# Recognizing the Strands and Loops of a Lipocalin-like Protein

The target is a lipocalin-like domain-containing protein from Nitratireductor sp., and the site consists of several strands and their neighboring loops. Glycines leave backbone exposed among leucines, isoleucines and tyrosines, so a binder must cover nonpolar surface without stranding the polar groups in between. Here a 90-residue minibinder is varied by a script, and each mutant is compared with the incumbent, the best design so far. All structures and outcomes come from computational prediction, with no confirmation by experiment.

Target sequence: MRPFAAIAIAVLGLGMSVSPASAAGDDPFETIRGKWRGSGTMSFTDGTKQRIACSSQYTGSASQLGLVIACKSSISEITLSARLSANGGNLLGTWEEKTYKAIGSVSGKATENKIRFYIGGYVLGTMTVNYNKSRQQVVISTKGIPLKDLTIAMKRQ

Starting binder: DEEIEKQVDKVLELLKDKLSEEELKAMRKYLRGQVKQALDPNKEYNGGVVFKNPKTYEERKKFFKSVVDIIAKHNIGAIYIEDGKLVLVL

This is the structural model for those sequences.
């Protein structure tokens, strides 16, 4: 049992006592939902870098998160998508990247202003999203493929 | 290799009473891959490189969906790598 759950159990007693109020006010993805546009930098293991233009869209509900992040340069294109379910700030789902036909599993943790994703399978990586109502920063780090880092700064569209 | 199996065995021991033998085999394959890359970042995994001599896209999709399904079916909170180590949340 989680430490805050022990205190919450003493206060909340029964899960049913919190469910109506929690459902009404607890949408952890409300602030990030919608469309975003910006730019970033891809860094590769051979030391090269490319500037890219990016867009993203977050969809779903309080219990489900869909996302698409698409980035382009004159010579590169990346389309990352994921579908995740959410339970108590814990995320679980699959991810795909369209250009390289990569796919795997993803888990994550969401707080009000930050979502951290752990990319699993035979390709390891992390994706950290820090955001507020108007701005979003995405940082992706990978191992075992030519892409090393991707950093994106976006504004709400 | 010894460290990889040590970490994987530790997690699977905690899951052995929840998962079937078939589910444990799938989970071991998944976890071994994650730990290998975490401990040896210069080694390419998953058939060499993601898009060189891989299993088909559909085969990879099926496998990773099955892992997600196992985690969800047994209400496992999370499994991930942090600082080179497997973390299990129940």
């Amino acid at each position: 049992m989680r430490p805050f759950a022990a205190i919450a159990i003493a206060v909340l007693g029964l899960g049913m006592s919190v469910s109506p109020a929690s459902a009404a006010g607890d949408d952890p993805f409300e602030t990030i939902r919608g469309k975003w546009r910006g730019s970033g930098t891809m860094s590769f293991t051979d030391g090269t870098k490319q500037r890219i233009a990016c867009s993203s869209q977050y969809t779903g509900s309080a219990s489900q998160l869909g996302l698409v992040i698409a980035c382009k340069s004159s010579i590169s294109e990346i389309t990352l998508s994921a579908r995740l379910s959410a339970n108590g700030g814990n995320l679980l789902g699959t991810w795909e990247e369209k250009t390289y036909k990569a796919i795997g599993s993803v888990s994550g943790k969401a707080t009000e202003n930050k979502i951290r994703f752990y990319i699993g399978g035979y390709v390891l990586g992390t994706m950290t999203v820090n955001y507020n109502k108007s701005r979003q920063q995405v940082v992706i780090s990978t191992k075992g493929i030519p892409l090393k880092d991707l950093t994106i700064a976006m504004k709400r569209q | 290799d010894e460290e990889i199996e040590k970490q994987v065995d530790k997690v699977l021991e905690l899951l052995k009473d929840k998962l079937s033998e078939e589910e444990l085999k799938a989970m071991r394959k998944y976890l071994r891959g994650q730990v290998k890359q975490a401990l040896d970042p210069n080694k390419e995994y998953n058939g060499g490189v993601v898009f060189k001599n891989p299993k088909t896209y559909e085969e990879r999709k099926k496998f990773f969906k099955s892992v997600v399904d196992i985690i969800a079916k047994h209400n496992i909170g999370a499994i991930y790598i942090e600082d080179g180590k497997l973390v299990l949340v129940l």

## Q to M at position 37, D to S at 40, G to E at 48

With these swaps introduced, predicted affinity rises sharply. The binder's Q37, in helix 2, rested against target L124; methionine reaches V123 as well, plausibly a better match for two aliphatic neighbors. In helix 3, E48 supplies a side chain that lies against target Y122, while loop position 40 makes no lasting contact either way. The credit cannot be divided, and all three swaps are carried forward.

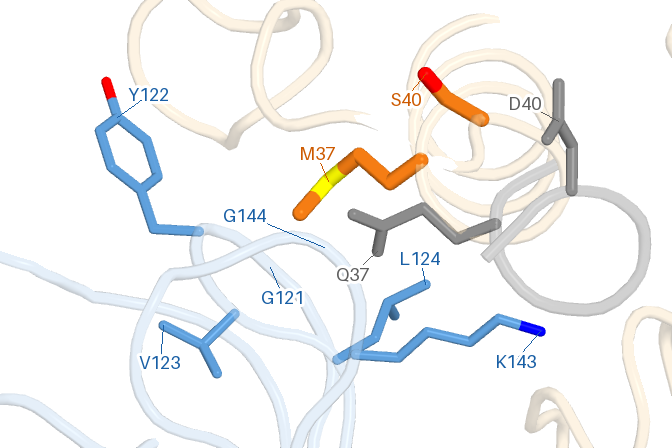
Q to M at position 37 and D to S at 40 near target V123, L124 and K143, with old side chains gray, new ones orange and target residues blue. The close-ups each come from a single predicted structure, whose polar contacts are dashed; the discussion ignores those that don't recur across predictions.

## G to I at position 77

Predicted binding after G to I at position 77 is much weaker. This glycine, in the binder's first strand, has no stable target contact, and the mutant cannot be placed with confidence. The contacts offer no explanation, and the incumbent stays.

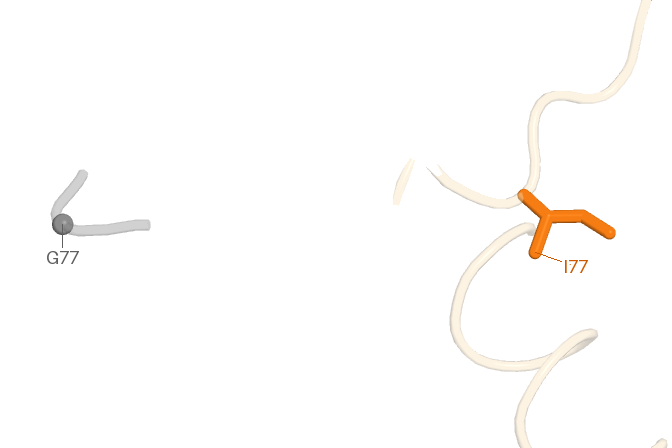
G to I at position 77, overlaid on the earlier pose, with no target residue near enough to draw.

## Y to H at position 30

Y to H at position 30 makes the binder a far poorer predicted partner and is discarded. The binder's Y30, in helix 2, hydrogen-bonds to target S105. Histidine is shorter and may not span that distance, but the mutant has no reliable pose in which to check.

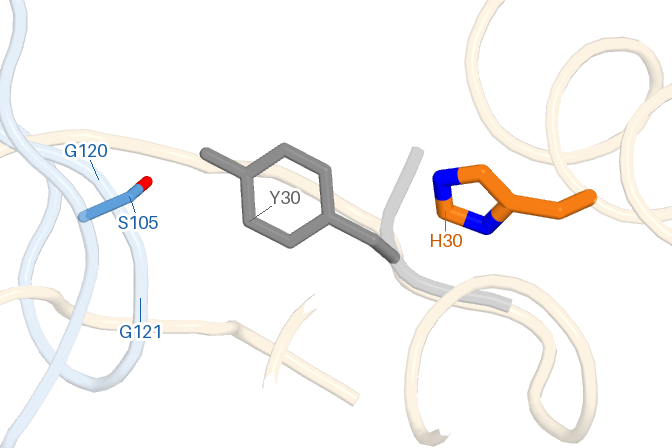
Y to H at position 30, overlaid on the earlier pose beside target S105, G120 and G121.

## F to L at position 64, Y to W at 80, I to V at 81

With the incumbent as the baseline, these swaps greatly lower computed affinity and are rejected. The binder's L64, in helix 4, keeps the phenylalanine's partners, target I103, G104, G121 and Y122. In the first strand, W80 still meets target Y118, but the shorter V81 lets go of L124. That gap may contribute, although the other swaps also change shape.

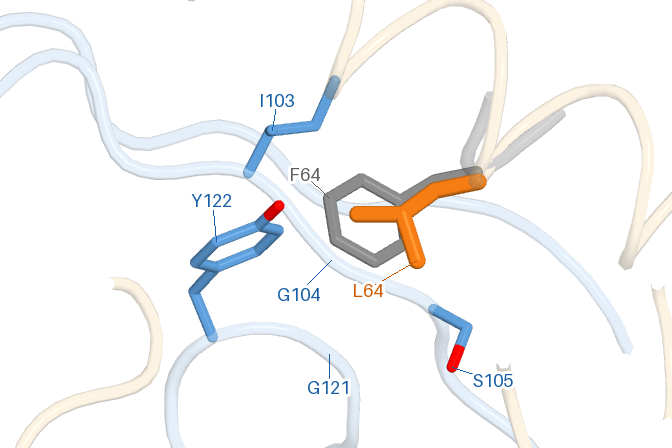
F to L at position 64 among target I103, G104, S105, G121 and Y122.

## K to P at position 43, P to N at 54, I to M at 71

This mutant is predicted to bind better and becomes the incumbent. The binder's K43 only grazed the target's loops; P43 sits against target T45 and forms a backbone-to-backbone hydrogen bond with G144. Proline may steady the binder's loop in a suitable conformation, though its effect is not isolated. Loop position 54 remains uninvolved, and M71, in helix 4, inherits the isoleucine's contact with target L92.

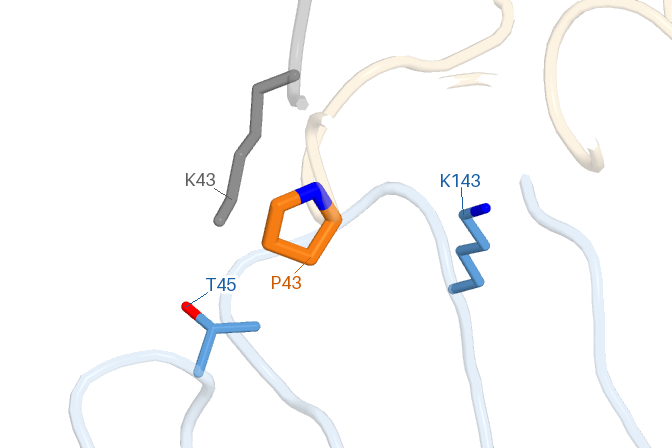
K to P at position 43 near target T45 and K143, with the old binder overlaid on the new pose.

## F to M at position 51, A to G at 72, Y to L at 80

With these swaps in place, modelled affinity falls steeply, and the incumbent stands. The binder's F51, in helix 3, skimmed target G121, whereas M51 leans on Y122. Position 72 still just brushes target L92, and L80 retains Y118. Elsewhere, the binder's P43 and E44 lose hold of target T45, suggesting a disturbance beyond the swapped positions.

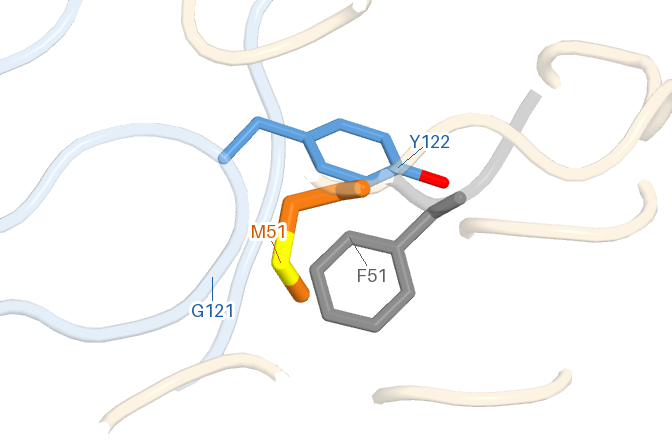
F to M at position 51 beside target G121 and Y122.

## M to Y at position 37

Binding after M to Y at position 37 is expected to be far weaker, so methionine stays. Tyrosine preserves the packing against target Y122, V123 and L124 and adds a hydrogen bond to the Y122 backbone. However, its own backbone bond to target K143 disappears, as do the binder loop's contacts with T45 and P146. The bulky ring probably displaces its surroundings.

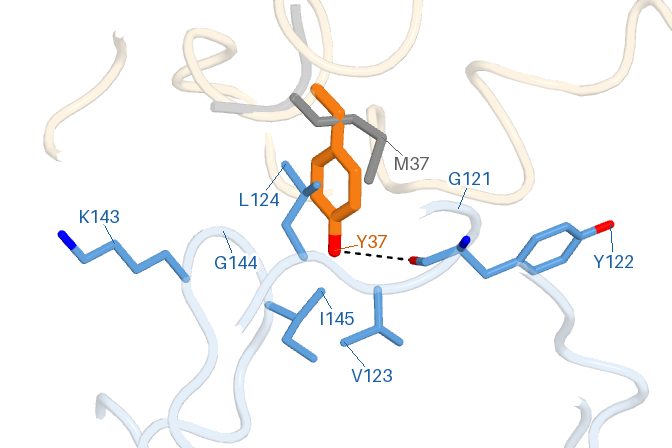
M to Y at position 37 among target Y122, V123, L124 and K143.

## F to M at position 51

Alone, F to M at position 51 weakens predicted binding and is dropped. The side chain again shifts from target G121 to Y122, while the binder's M37 loses V123 and its P43 loses T45 and G144. A residue that scarcely touches the target may therefore still help position those that do.

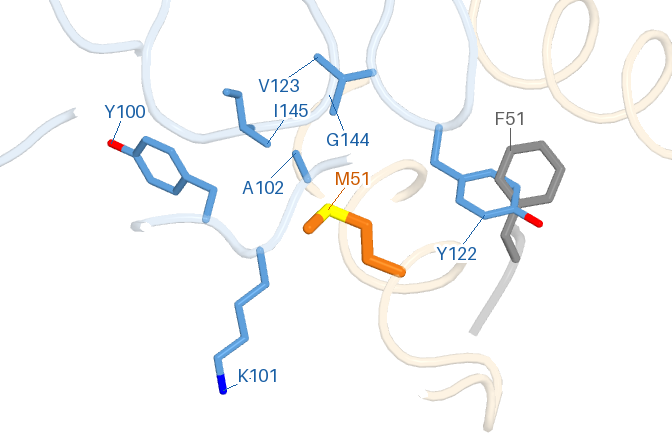
F to M at position 51 near target Y122 and V123, with the old binder overlaid on the new pose.

## F to L at position 64

Relative to the incumbent, F to L at position 64 lowers computed affinity and is not kept. Leucine retains target G104 and G121 but trades I103 for Y122, and the binder's E48 loses its hold on Y122. A flat ring plausibly covers this glycine-rich surface better than a branched aliphatic group.

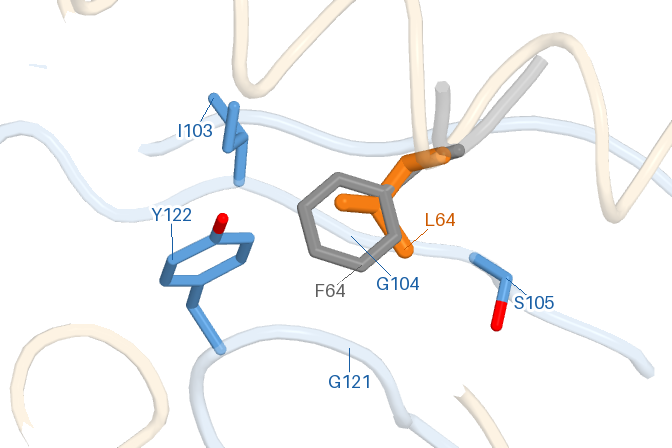
F to L at position 64 beside target I103, G104, G121 and Y122.

## P to Q at position 43, Y to F at 57, I to Q at 81

This mutant is predicted to bind far worse and is set aside. The binder's Q43 gives up the proline's contacts with target T45 and G144. In helix 4, F57 stays against target K101 and I103 but lacks the hydroxyl that bonded to E96. Q81 still reaches target L124, now with a polar side chain. Any of these could contribute.

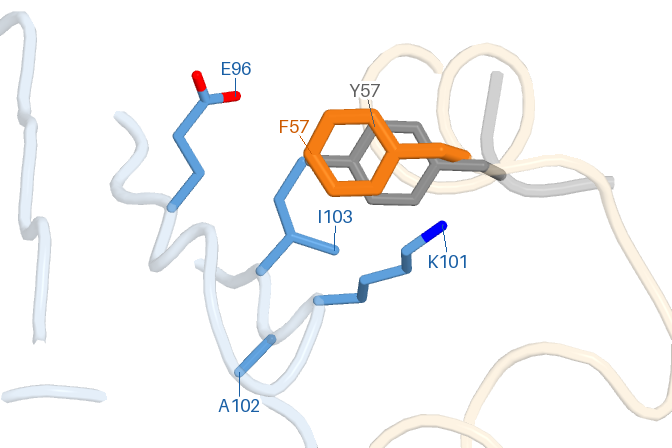
Y to F at position 57 near target E96, K101 and I103.

## N to E at position 46, G to F at 47, F to N at 64

With these swaps introduced, predicted affinity holds about steady, and the incumbent remains. The binder's loop residue N46 touched target Y122 and bonded to the G144 backbone; E46 does neither. F47 gives up the glycine's backbone bond with target Y122 but spreads across A102, Y122, V123, G144 and I145. N64 loses target I103 and G121 while bonding to the S105 backbone. Gains and losses may cancel, so no single swap can be called neutral.

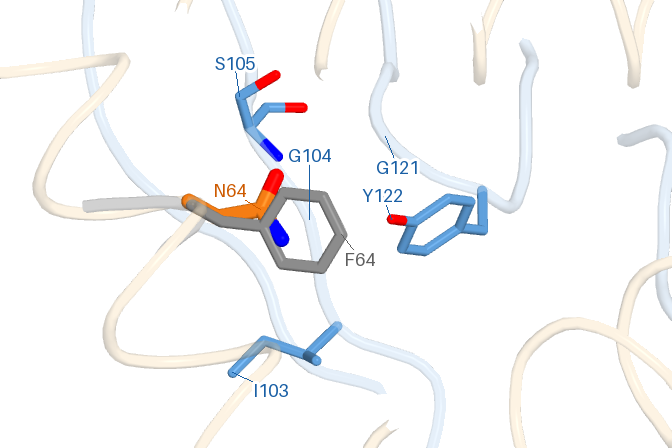
F to N at position 64 beside target I103, G104, S105 and G121.

## Q to M at position 34, S to W at 40, N to H at 46

Modelled binding after these swaps is weaker, and none is retained. The binder's Q34, in helix 2, lay against target G120 and L124 and bonded to the G121 backbone; methionine keeps only L124. W40 loses the serine's backbone bond to target K143, and H46 merely grazes G144 and I145. The lost hydrogen bonds are a likely cost.

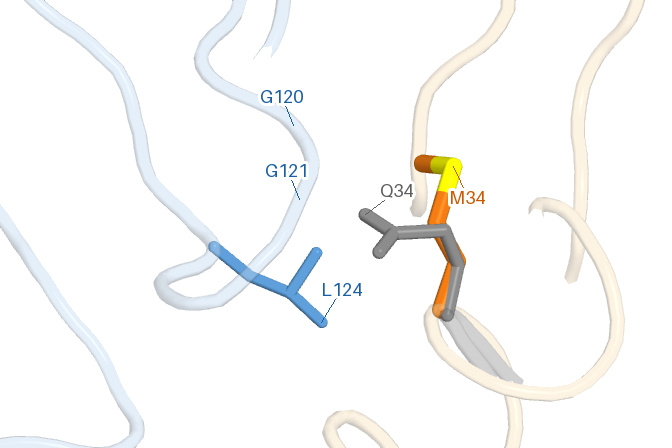
Q to M at position 34 near target G120, G121 and L124.

## G to I at position 77

On the present incumbent, G to I at position 77 improves predicted binding and is carried forward. Glycine only brushed target L91, L92 and S107; isoleucine settles against N90, and the binder's V68 gains target T94. The same swap fared much worse before positions 43, 54 and 71 changed. Those changes may have brought it within reach, although the earlier uncertain pose limits that inference.

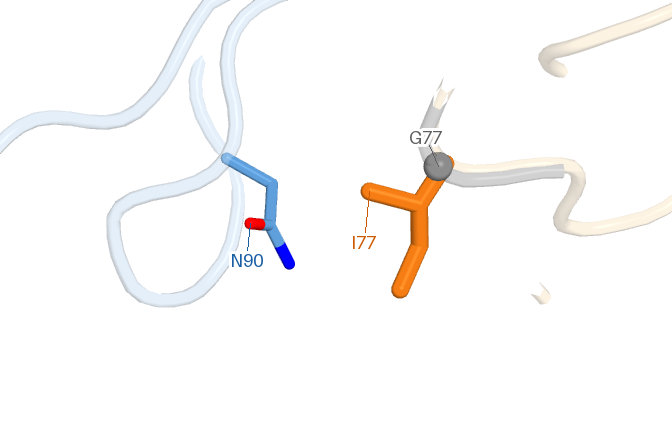
G to I at position 77 beside target N90.

## P to K at position 43, E to Y at 44, E to K at 48

Against the incumbent, these swaps reduce expected affinity and are rejected. The binder's K43 loses the proline's hold on target T45 and G144. Y44 keeps target P146 but forfeits I145 and the glutamate's hydrogen bond to T45. K48 hardly reaches target Y122, to which E48 was hydrogen-bonded. Both lost carboxylates are good acceptors, which may account for part of the decline.

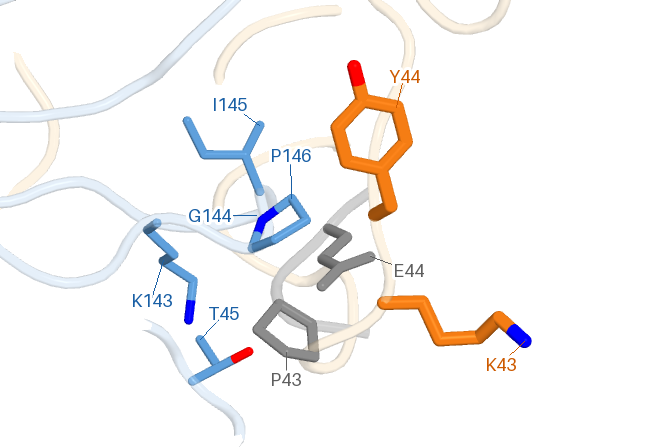
E to Y at position 44 and P to K at 43 near target T45, G144, I145 and P146.

## I to V at position 4

The mutant with I to V at position 4 shows essentially no predicted gain or loss and is not adopted. Neither side chain, in the binder's first helix, engages the target.

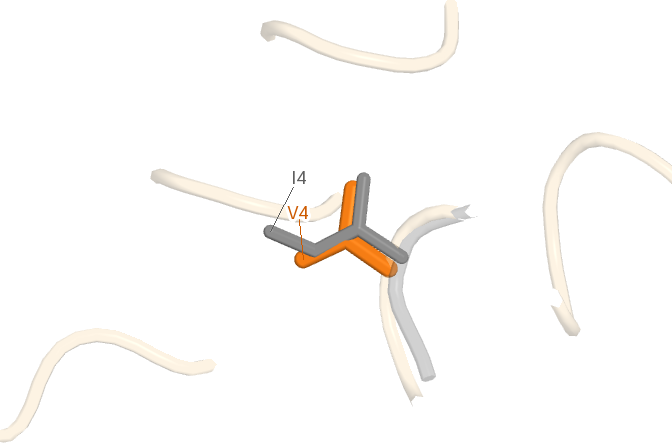
I to V at position 4, with no target residue close enough to show.

## L to K at position 14

With L to K at position 14, computed affinity barely moves, and leucine stays. This position in the binder's first helix also lacks lasting target contact, which probably explains why the added charge matters little.

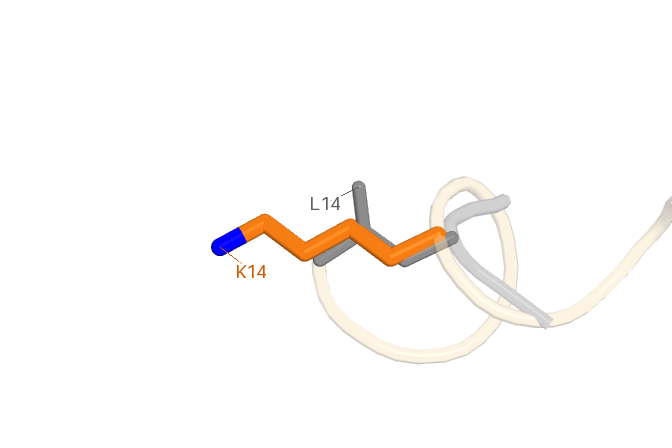
L to K at position 14, with no target residue within drawing range.

## Y to N at position 30, M to A at 37, E to D at 48

Predicted binding after these swaps is weaker, and the incumbent holds. All three shorten a binder side chain. N30 loses the bond to target S105, A37 keeps L124 but loses V123 and K143, and D48 leaves Y122. Since aspartate preserves the charge, reach appears to matter for the Y122 contact.

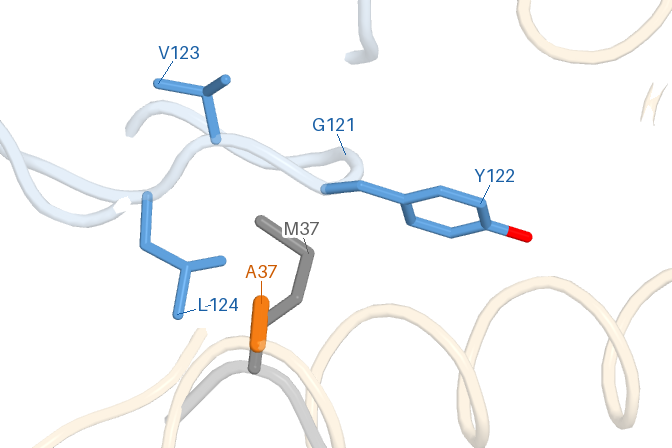
M to A at position 37 near target Y122, V123 and L124.

## What the target asks of a binder

The best design carries M37, S40, P43, E48, N54, M71 and I77. It has a confidently modelled interface and is predicted to bind far better than the starting design.

Final binder: DEEIEKQVDKVLELLKDKLSEEELKAMRKYLRGQVKMALSPNPEYNGEVVFKNNKTYEERKKFFKSVVDIMAKHNIIAIYIEDGKLVLVL

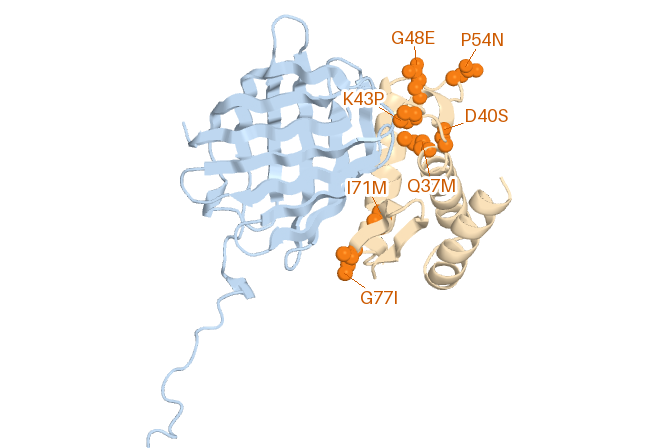
The final complex, with the target pale blue, the binder pale orange and side chains that differ from the start as orange spheres.

The predictions favor shape-matched nonpolar side chains: methionine at binder position 37 against target V123 and L124, phenylalanine at 64 over I103, G104 and G121, and phenylalanine at 51 beside G121. The binder's V68 and M71 cover target L92, and its Y80 and I81 meet Y118 and L124. Isoleucine at 77 is favored only in the later background.

They also favor polar groups with enough reach, notably the binder's Y30 for target S105. The binder's Q34, E44, N46 and E48 bond to target G121, T45, G144 and Y122, respectively, and its P43 holds the G144 backbone, though these were varied only in combination. The binder's K61 forms a salt bridge with target E96 but was never varied.

The predictions argue against tyrosine at binder position 37, histidine at 30, lone aliphatic replacements for F51 or F64, and combinations that strip hydrogen bonds from the target's loops without supplying new packing.